Client: The target is a PqqD family protein from Lachnospiraceae.

Target sequence: MSKYLNSDGYQREKKKYRIKPGYILREIAGEYVIVPVGAESKSPLENTVMAPNGSAVFIWKHFEEPSTLEDVVVQGMLEYDVTEDRMRRSVENFVTDALNYKILEEVE

Starting nanobody, numbered sequentially: QVQLQESGGGLEQPGGSLRLSCATSGVSVSLLDMGWYRQAPGKQRELVATFLRSGSTDYADFVEGRFTISRDNAKNTVYLQMNGLRPEDTAVYYCHAKLYGKYDSFVTPYWGQGTQVTVSS

Predicted complex (target, then binder):
Amino acid sequence: MSKYLNSDGYQREKKKYRIKPGYILREIAGEYVIVPVGAESKSPLENTVMAPNGSAVFIWKHFEEPSTLEDVVVQGMLEYDVTEDRMRRSVENFVTDALNYKILEEVE
Amino acid sequence: QVQLQESGGGLEQPGGSLRLSCATSGVSVSLLDMGWYRQAPGKQRELVATFLRSGSTDYADFVEGRFTISRDNAKNTVYLQMNGLRPEDTAVYYCHAKLYGKYDSFVTPYWGQGTQVTVSS
Repeated sequence: MSKYLNSDGYQREKKKYRIKPGYILREIAGEYVIVPVGAESKSPLENTVMAPNGSAVFIWKHFEEPSTLEDVVVQGMLEYDVTEDRMRRSVENFVTDALNYKILEEVE
Repeated sequence: QVQLQESGGGLEQPGGSLRLSCATSGVSVSLLDMGWYRQAPGKQRELVATFLRSGSTDYADFVEGRFTISRDNAKNTVYLQMNGLRPEDTAVYYCHAKLYGKYDSFVTPYWGQGTQVTVSS
């Protein structure tokens, strides 16, 4: 566990989160976009709810199934050449933003 | 809630000029990556110009120095000055904005309703 977690961060670290059903990550012309399920049709530009930035694509994919922050940090350390602190901050930032946009939900 | 409203389109002659405006509400325009897209009948929507929140600007190759994007923070508005208009510039022009989340993990796109620019042949 990161030494920077307070009690709220510790609770968040142990809770499982997942991407809410109803959103799909798609790759269009080398860019990733998030579209609602069933928006199969026309221009992805018009149907895009939001788009991930930076490492958010990787983190999104690991929250497609219920996962803890710690599990995603561990997977990120396997994928990227970064410190645990930096990876943990990225995952924490993702979770905070995704909860604010109501595209991530706590499970269990 | 971010809202974008375009104005300033119309009918022009080749070589003429128009200035498009994108009035922005719900957030300071200085926090947005702004842009103009256009869509001609039967064609896909294509990027024309961008004005990033950093102040950087960029233009599609077909602009060829004829258009200028600018931002007025006091009026919360972005402009596209279009000079040297050609019949090929005929299209609906859309204002586009990207709003970044608190930690920049996501961006949210916003579109205006569009303003018609018609350049007679």

Every structure and outcome here is computed, not measured, so real binding may differ. Take K102A + D104G + T108P first, all in CDR3. How does that mutant do?

Consultant: It scores below the starting design, which remains the current lead. In the lead, the backbone of Asp104 hydrogen-bonds to the target's Asn53, while Lys102 and Thr108 make only slight contact, near Asp97 and near Val49, Met50 and Tyr101. The mutant has no reliable predicted placement, so its contacts can't be read. Flexible Gly and rigid Pro may both disturb the loop, but the three mutations can't be separated.

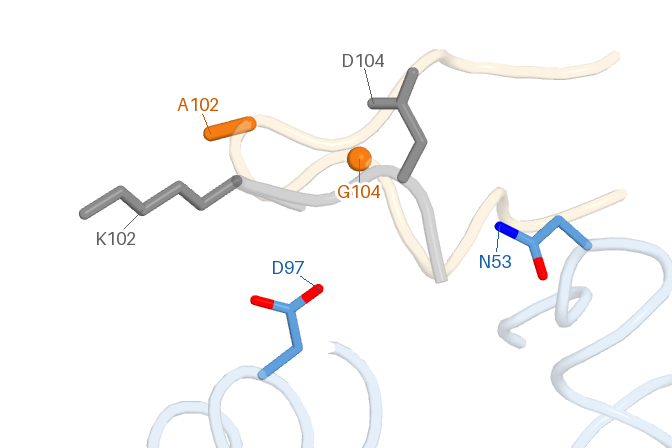
K102A and D104G, with the old side chains gray, the new ones orange, and the target's Asn53 and Asp97 blue. The close-ups each come from a single predicted structure, whose polar contacts are dashed; the discussion ignores those that don't recur across predictions.

Client: What about F106I, also in CDR3?

Consultant: It scores level with the current lead and isn't carried forward. Phe106 is buried against the target's Ile34, Met50, Pro52, Trp60, Phe94, Asp97, Ala98, Tyr101 and Ile103. Ile106 keeps Met50, Phe94, Asp97, Tyr101 and Ile103 but loses the other four. Ile is smaller yet still hydrophobic, which probably explains why it is tolerated.

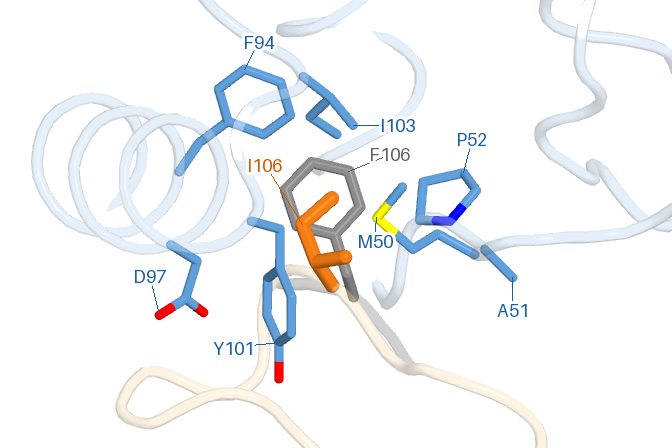
F106I beside the target's Met50, Pro52, Phe94, Tyr101 and Ile103.

Client: And G101A + Y103L + V107P?

Consultant: The modelled interface deteriorates, and the lead stands. There, Tyr103 packs against the target's Asn93, Thr96 and Asp97, with a backbone hydrogen bond to Asp97. Val107 lies on Ala51 and pairs with it backbone to backbone; Gly101 only grazes Asp97 and Tyr101. None of this can be confirmed in the mutant, whose pose is uncertain. Pro pairs poorly through its backbone, so V107P is a plausible culprit, though not an isolated one.

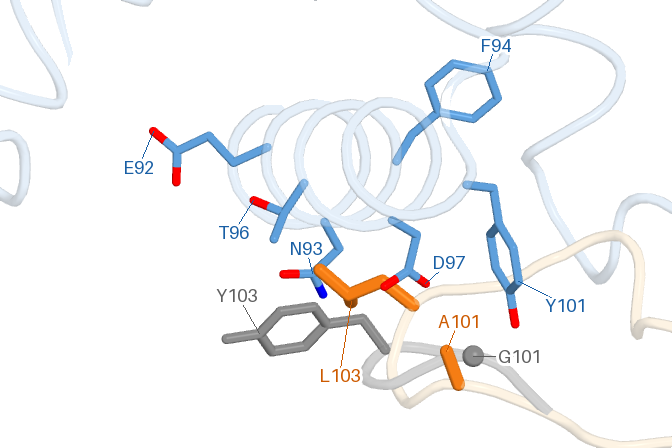
G101A and Y103L, laid onto the earlier design's pose, near the target's Asn93, Thr96, Asp97 and Tyr101.

Client: Position 101 again, now alone: G101T?

Consultant: This mutant scores far above the lead and replaces it. Gly101 has no side chain to offer. Thr101 hydrogen-bonds to the target's Asp97 and packs against Asp97 and Tyr101. Nearby, Ser105 gains a hydrogen bond to the backbone of Asn93, while Phe106 gives up Tyr101. A small polar side chain likely suits the acidic Asp97.

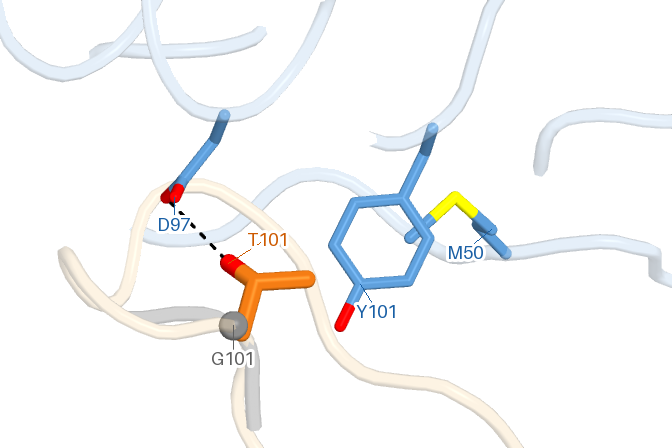
G101T with the target's Met50, Asp97 and Tyr101.

Client: Now, with Thr101 in place, S105A + P109K + Y110V, toward the end of CDR3?

Consultant: The modelled interface improves, and all three mutations are carried forward. Ala105 loses the Ser side chain's hydrogen bonds to the target's Asp97 and to the backbones of Asn93 and Phe94, but keeps its backbone bonds to Asn53 and Asp97. Pro109 touched Thr48; Lys109 instead forms a salt bridge with Glu31 and a backbone pairing with Val49. Val110 now covers Thr48, where Tyr110 had no steady contact. The opposite charges of Lys109 and Glu31 probably help, but the gain belongs to the group.

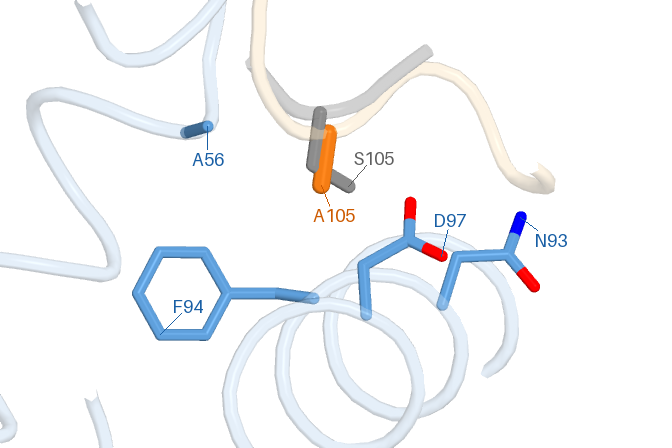
S105A near the target's Ala56, Asn93, Phe94 and Asp97.

Client: Does V107A change much?

Consultant: Yes, it scores far below the current lead and is dropped. Oddly, the backbone pairing with the target's Ala51 survives, so the listed contacts don't account for the size of the fall. Ala is smaller than Val, and the lost bulk may matter.

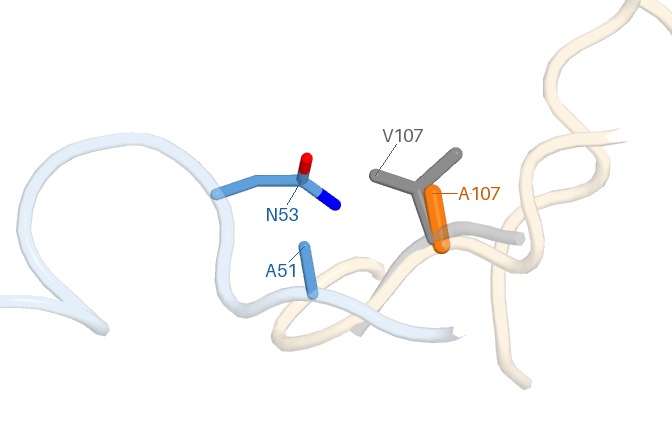
V107A beside the target's Ala51 and Asn53.

Client: Then Y100S, near the start of the contacting stretch?

Consultant: The mutant scores below the lead, so Tyr100 stays. Its ring rests on the target's Asn53, whereas Ser100 finds no steady partner. Val107 picks up contact with Asn53, but Phe106 lets go of Ile103. Ser is probably too small to cover the same surface.

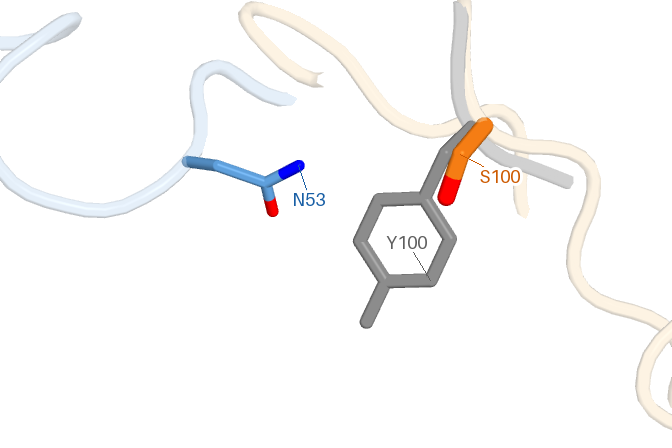
Y100S and the target's Asn53.

Client: How about Y103L + F106V + T108F?

Consultant: It falls far below the lead. The mutant has no dependable pose, so what replaces the old contacts is unknown. At stake are Tyr103's contacts with the target's Asn93, Thr96 and Asp97, and Phe106's broad hydrophobic burial. Thr108 only skims Thr48, Val49 and Met50. Val fills less space than Phe, a possible factor, but nothing here isolates it.

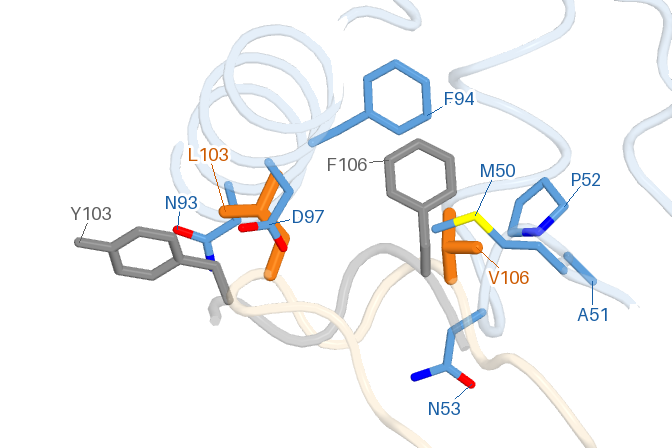
Y103L and F106V, laid onto the earlier design's pose, near the target's Met50, Pro52, Asn93, Phe94 and Asp97.

Client: And T101K + Y103L + V110E?

Consultant: The modelled interface deteriorates badly, and the lead is unchanged. Thr101's hydrogen bond to the target's Asp97, Tyr103's packing beside it and Val110's contact with Thr48 all lose a trustworthy model. Leu can't hydrogen-bond through its side chain, which may cost something near Asp97, but any of the three could be to blame.

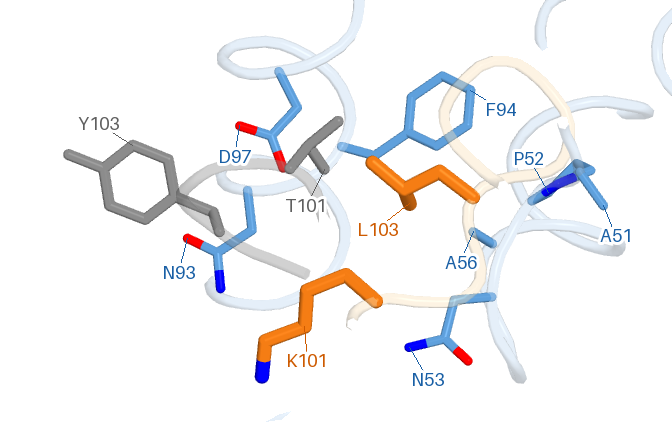
T101K and Y103L, laid onto the earlier design's pose, around the target's Asn93, Phe94 and Asp97.

Client: Next, Y100D + Y103F + F106I?

Consultant: Far below the lead again. Tyr100's contact with the target's Asn53, Tyr103's with Asn93, Thr96 and Asp97, and Phe106's hydrophobic burial can no longer be placed with confidence. F106I held level by itself in the starting design, so it may not be the main problem, although the background has since changed. Asp100 adds charge and removes a ring, one possible cause.

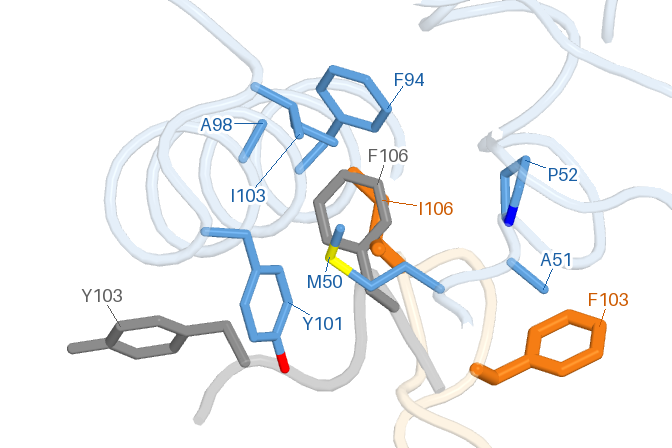
Y103F and F106I with the target's Met50, Pro52, Phe94, Ala98 and Tyr101.

Client: T101K + T108E + V110P?

Consultant: This one scores far below the lead as well. Thr101 had bonded to the target's Asp97, Val110 had covered Thr48, and Thr108 had sat lightly by Thr48, Val49 and Met50. The mutant's contacts are unresolved. A charged Glu108 probably sits poorly beside hydrophobic Val49 and Met50, but its share of the loss is unknown.

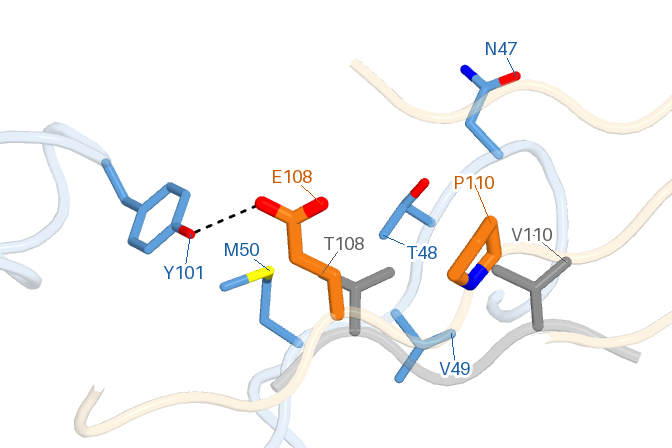
T108E and V110P by the target's Thr48, Val49, Met50 and Tyr101.

Client: What of gentler changes, T101S + K102S + A105G?

Consultant: They too leave the mutant far below the lead. Thr101 and Ala105 both contact the target's Asp97, and Ala105 also packs on Phe94 and pairs with Asn53 through its backbone; Lys102 merely brushes Asp97. No firm pose shows what remains. Gly105 may loosen the loop, though the trial can't single it out.

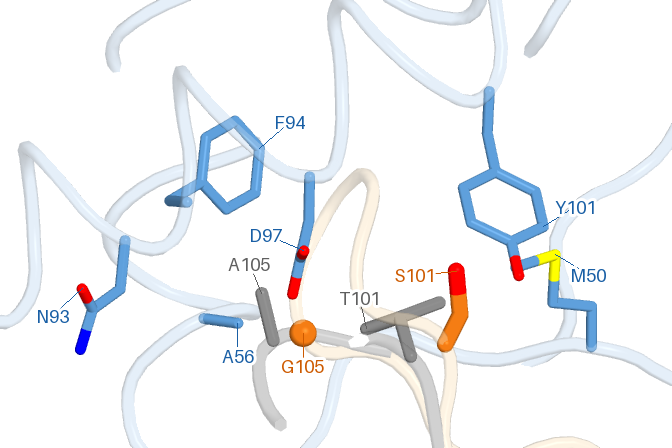
T101S and A105G, laid onto the earlier design's pose, near the target's Asn93, Phe94, Asp97 and Tyr101.

Client: Y100N + Y103H + T108I?

Consultant: No real change: the mutant matches the lead but doesn't replace it. Asn100 only grazes the target's Asn53. His103 keeps Tyr103's contacts with Asn93, Thr96 and Asp97 and adds a side-chain hydrogen bond to Asp97. Ile108 packs on Met50 and Tyr101, while Phe106 and Val107 both gain contact with Ala51, and Phe106's backbone bonds to Asn53. Gains at 103 and 108 may offset the loss at 100.

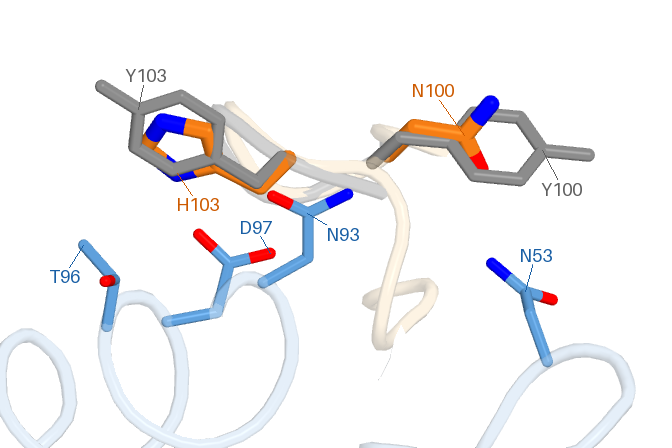
Y100N and Y103H with the target's Asn53, Asn93, Thr96 and Asp97.

Client: F106H, by itself?

Consultant: The score drops far below the lead. Phe106 fills a largely hydrophobic site formed by the target's Ile34, Met50, Pro52, Trp60, Phe94, Ala98 and Ile103, and it also touches Asp97. His106 has no settled pose there. His is aromatic but more polar, which probably suits this site badly.

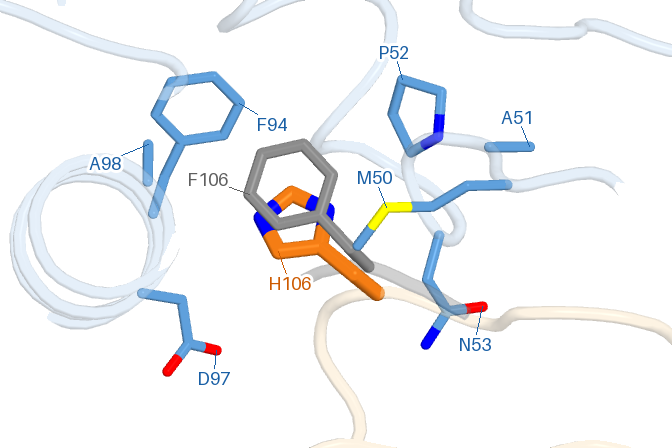
F106H, laid onto the earlier design's pose, near the target's Met50, Pro52, Phe94 and Ala98.

Client: T101K + Y103K + V110L?

Consultant: Far worse than the lead in the predictions. Two Lys residues might be expected to like the target's acidic Asp97, yet the model gives no clear placement. Thr101's hydrogen bond, Tyr103's packing and Val110's contact with Thr48 are all in doubt. The contacts don't explain why, and the mutations remain tangled together.

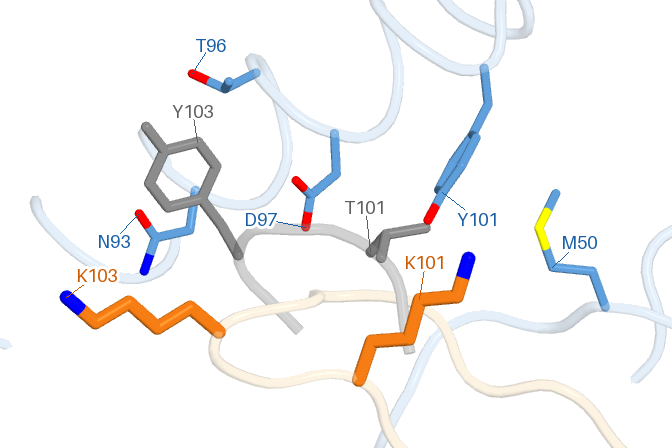
T101K and Y103K around the target's Asn93, Thr96, Asp97 and Tyr101.

Client: And Y103N alone?

Consultant: It comes out even with the lead, which is kept. Asn103 still packs on the target's Asn93 and Asp97 and keeps the backbone hydrogen bond to Asp97. It loses Thr96 but gains a side-chain hydrogen bond to Asp97, and Val107 settles against Ala51. The new polar contact probably compensates for the smaller side chain.

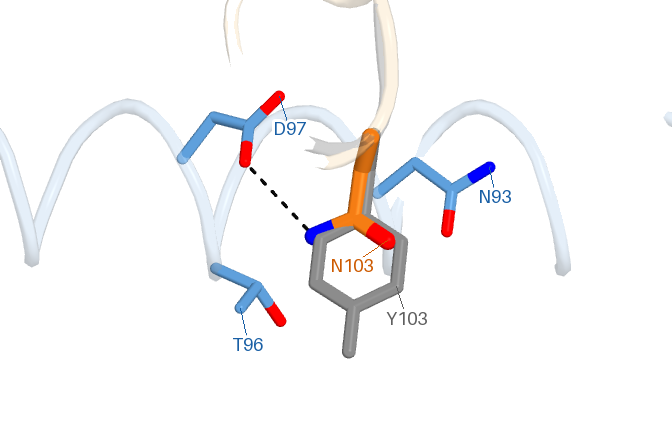
Y103N beside the target's Asn93, Thr96 and Asp97.

Client: V107T keeps roughly the same size. Does it hold?

Consultant: No, it scores below the lead. Thr107 keeps the backbone pairing with the target's Ala51 and even adds a hydrogen bond to Asn53. Phe106 gains Ala51 and a backbone bond to Asn53 but loses Ile103, and Tyr100 loses Asn53. Thr is more polar than Val, which may be the cost.

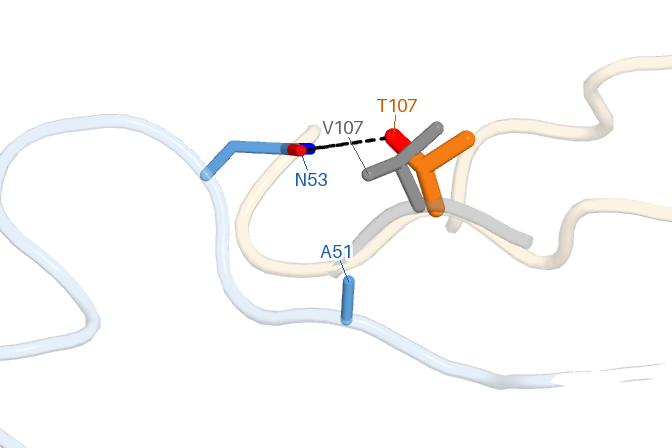
V107T with the target's Ala51 and Asn53.

Client: K102E + D104E + T108I?

Consultant: The modelled interface improves, and this mutant becomes the lead. Ile108 packs on the target's Met50 and Tyr101, where Thr108 made only slight contact. Glu104 keeps the backbone bonds to Asn53 and Asp97, and Glu102 stays peripheral, near Asp97 and Asn100. Val107 gains Ala51; Phe106 loses Ile103. Hydrophobic Ile108 is the likeliest contributor, but the three arrive together.

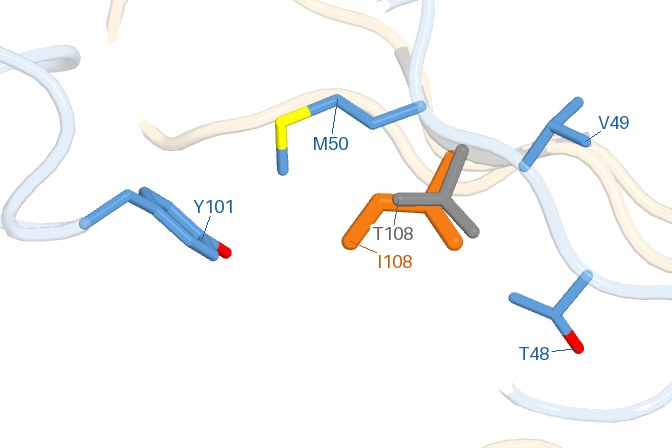
T108I with the target's Thr48, Val49, Met50 and Tyr101.

Client: So which design finishes best?

Consultant: That last mutant, predicted to be far better than the start. It carries G101T, K102E, D104E, S105A, T108I, P109K and Y110V.

Final sequence: QVQLQESGGGLEQPGGSLRLSCATSGVSVSLLDMGWYRQAPGKQRELVATFLRSGSTDYADFVEGRFTISRDNAKNTVYLQMNGLRPEDTAVYYCHAKLYTEYEAFVIKVWGQGTQVTVSS

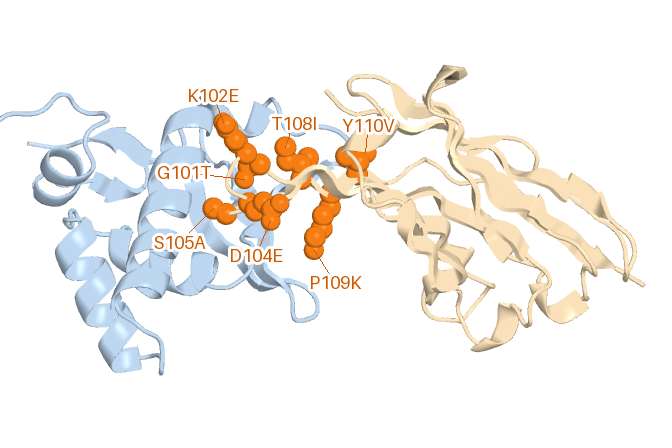
The whole final complex, with the target pale blue, the binder pale orange, and the side chains that differ from the start as orange spheres.

Client: What does this target want from a binder?

Consultant: The predictions favor a CDR3 with a hydrophobic center and polar contacts around the target's Asp97. Position 106 wants a large hydrophobic side chain: Phe is kept, Ile alone holds level in the starting design, and His alone fails. Position 107 wants Val, since both smaller Ala and more polar Thr lose ground.

Thr101 is the clearest single gain; Lys and Ser there appear only in failing groups. At 103, Tyr and Asn serve equally well, and His holds up in company, while Leu, Phe and Lys fail only in groups. Tyr100 beats Ser, though Asn is tolerated alongside other changes.

More tentatively, because these mutations came in groups, the predictions favor Ile108 against Met50 and Tyr101, Lys109 opposite Glu31, Val110 on Thr48, and a small Ala105. Glu102 and Glu104 are accepted without a clear role of their own. Best avoided are a polar side chain at 106, a trimmed or polar one at 107 and, with less certainty, Pro or charge at 108 and 110.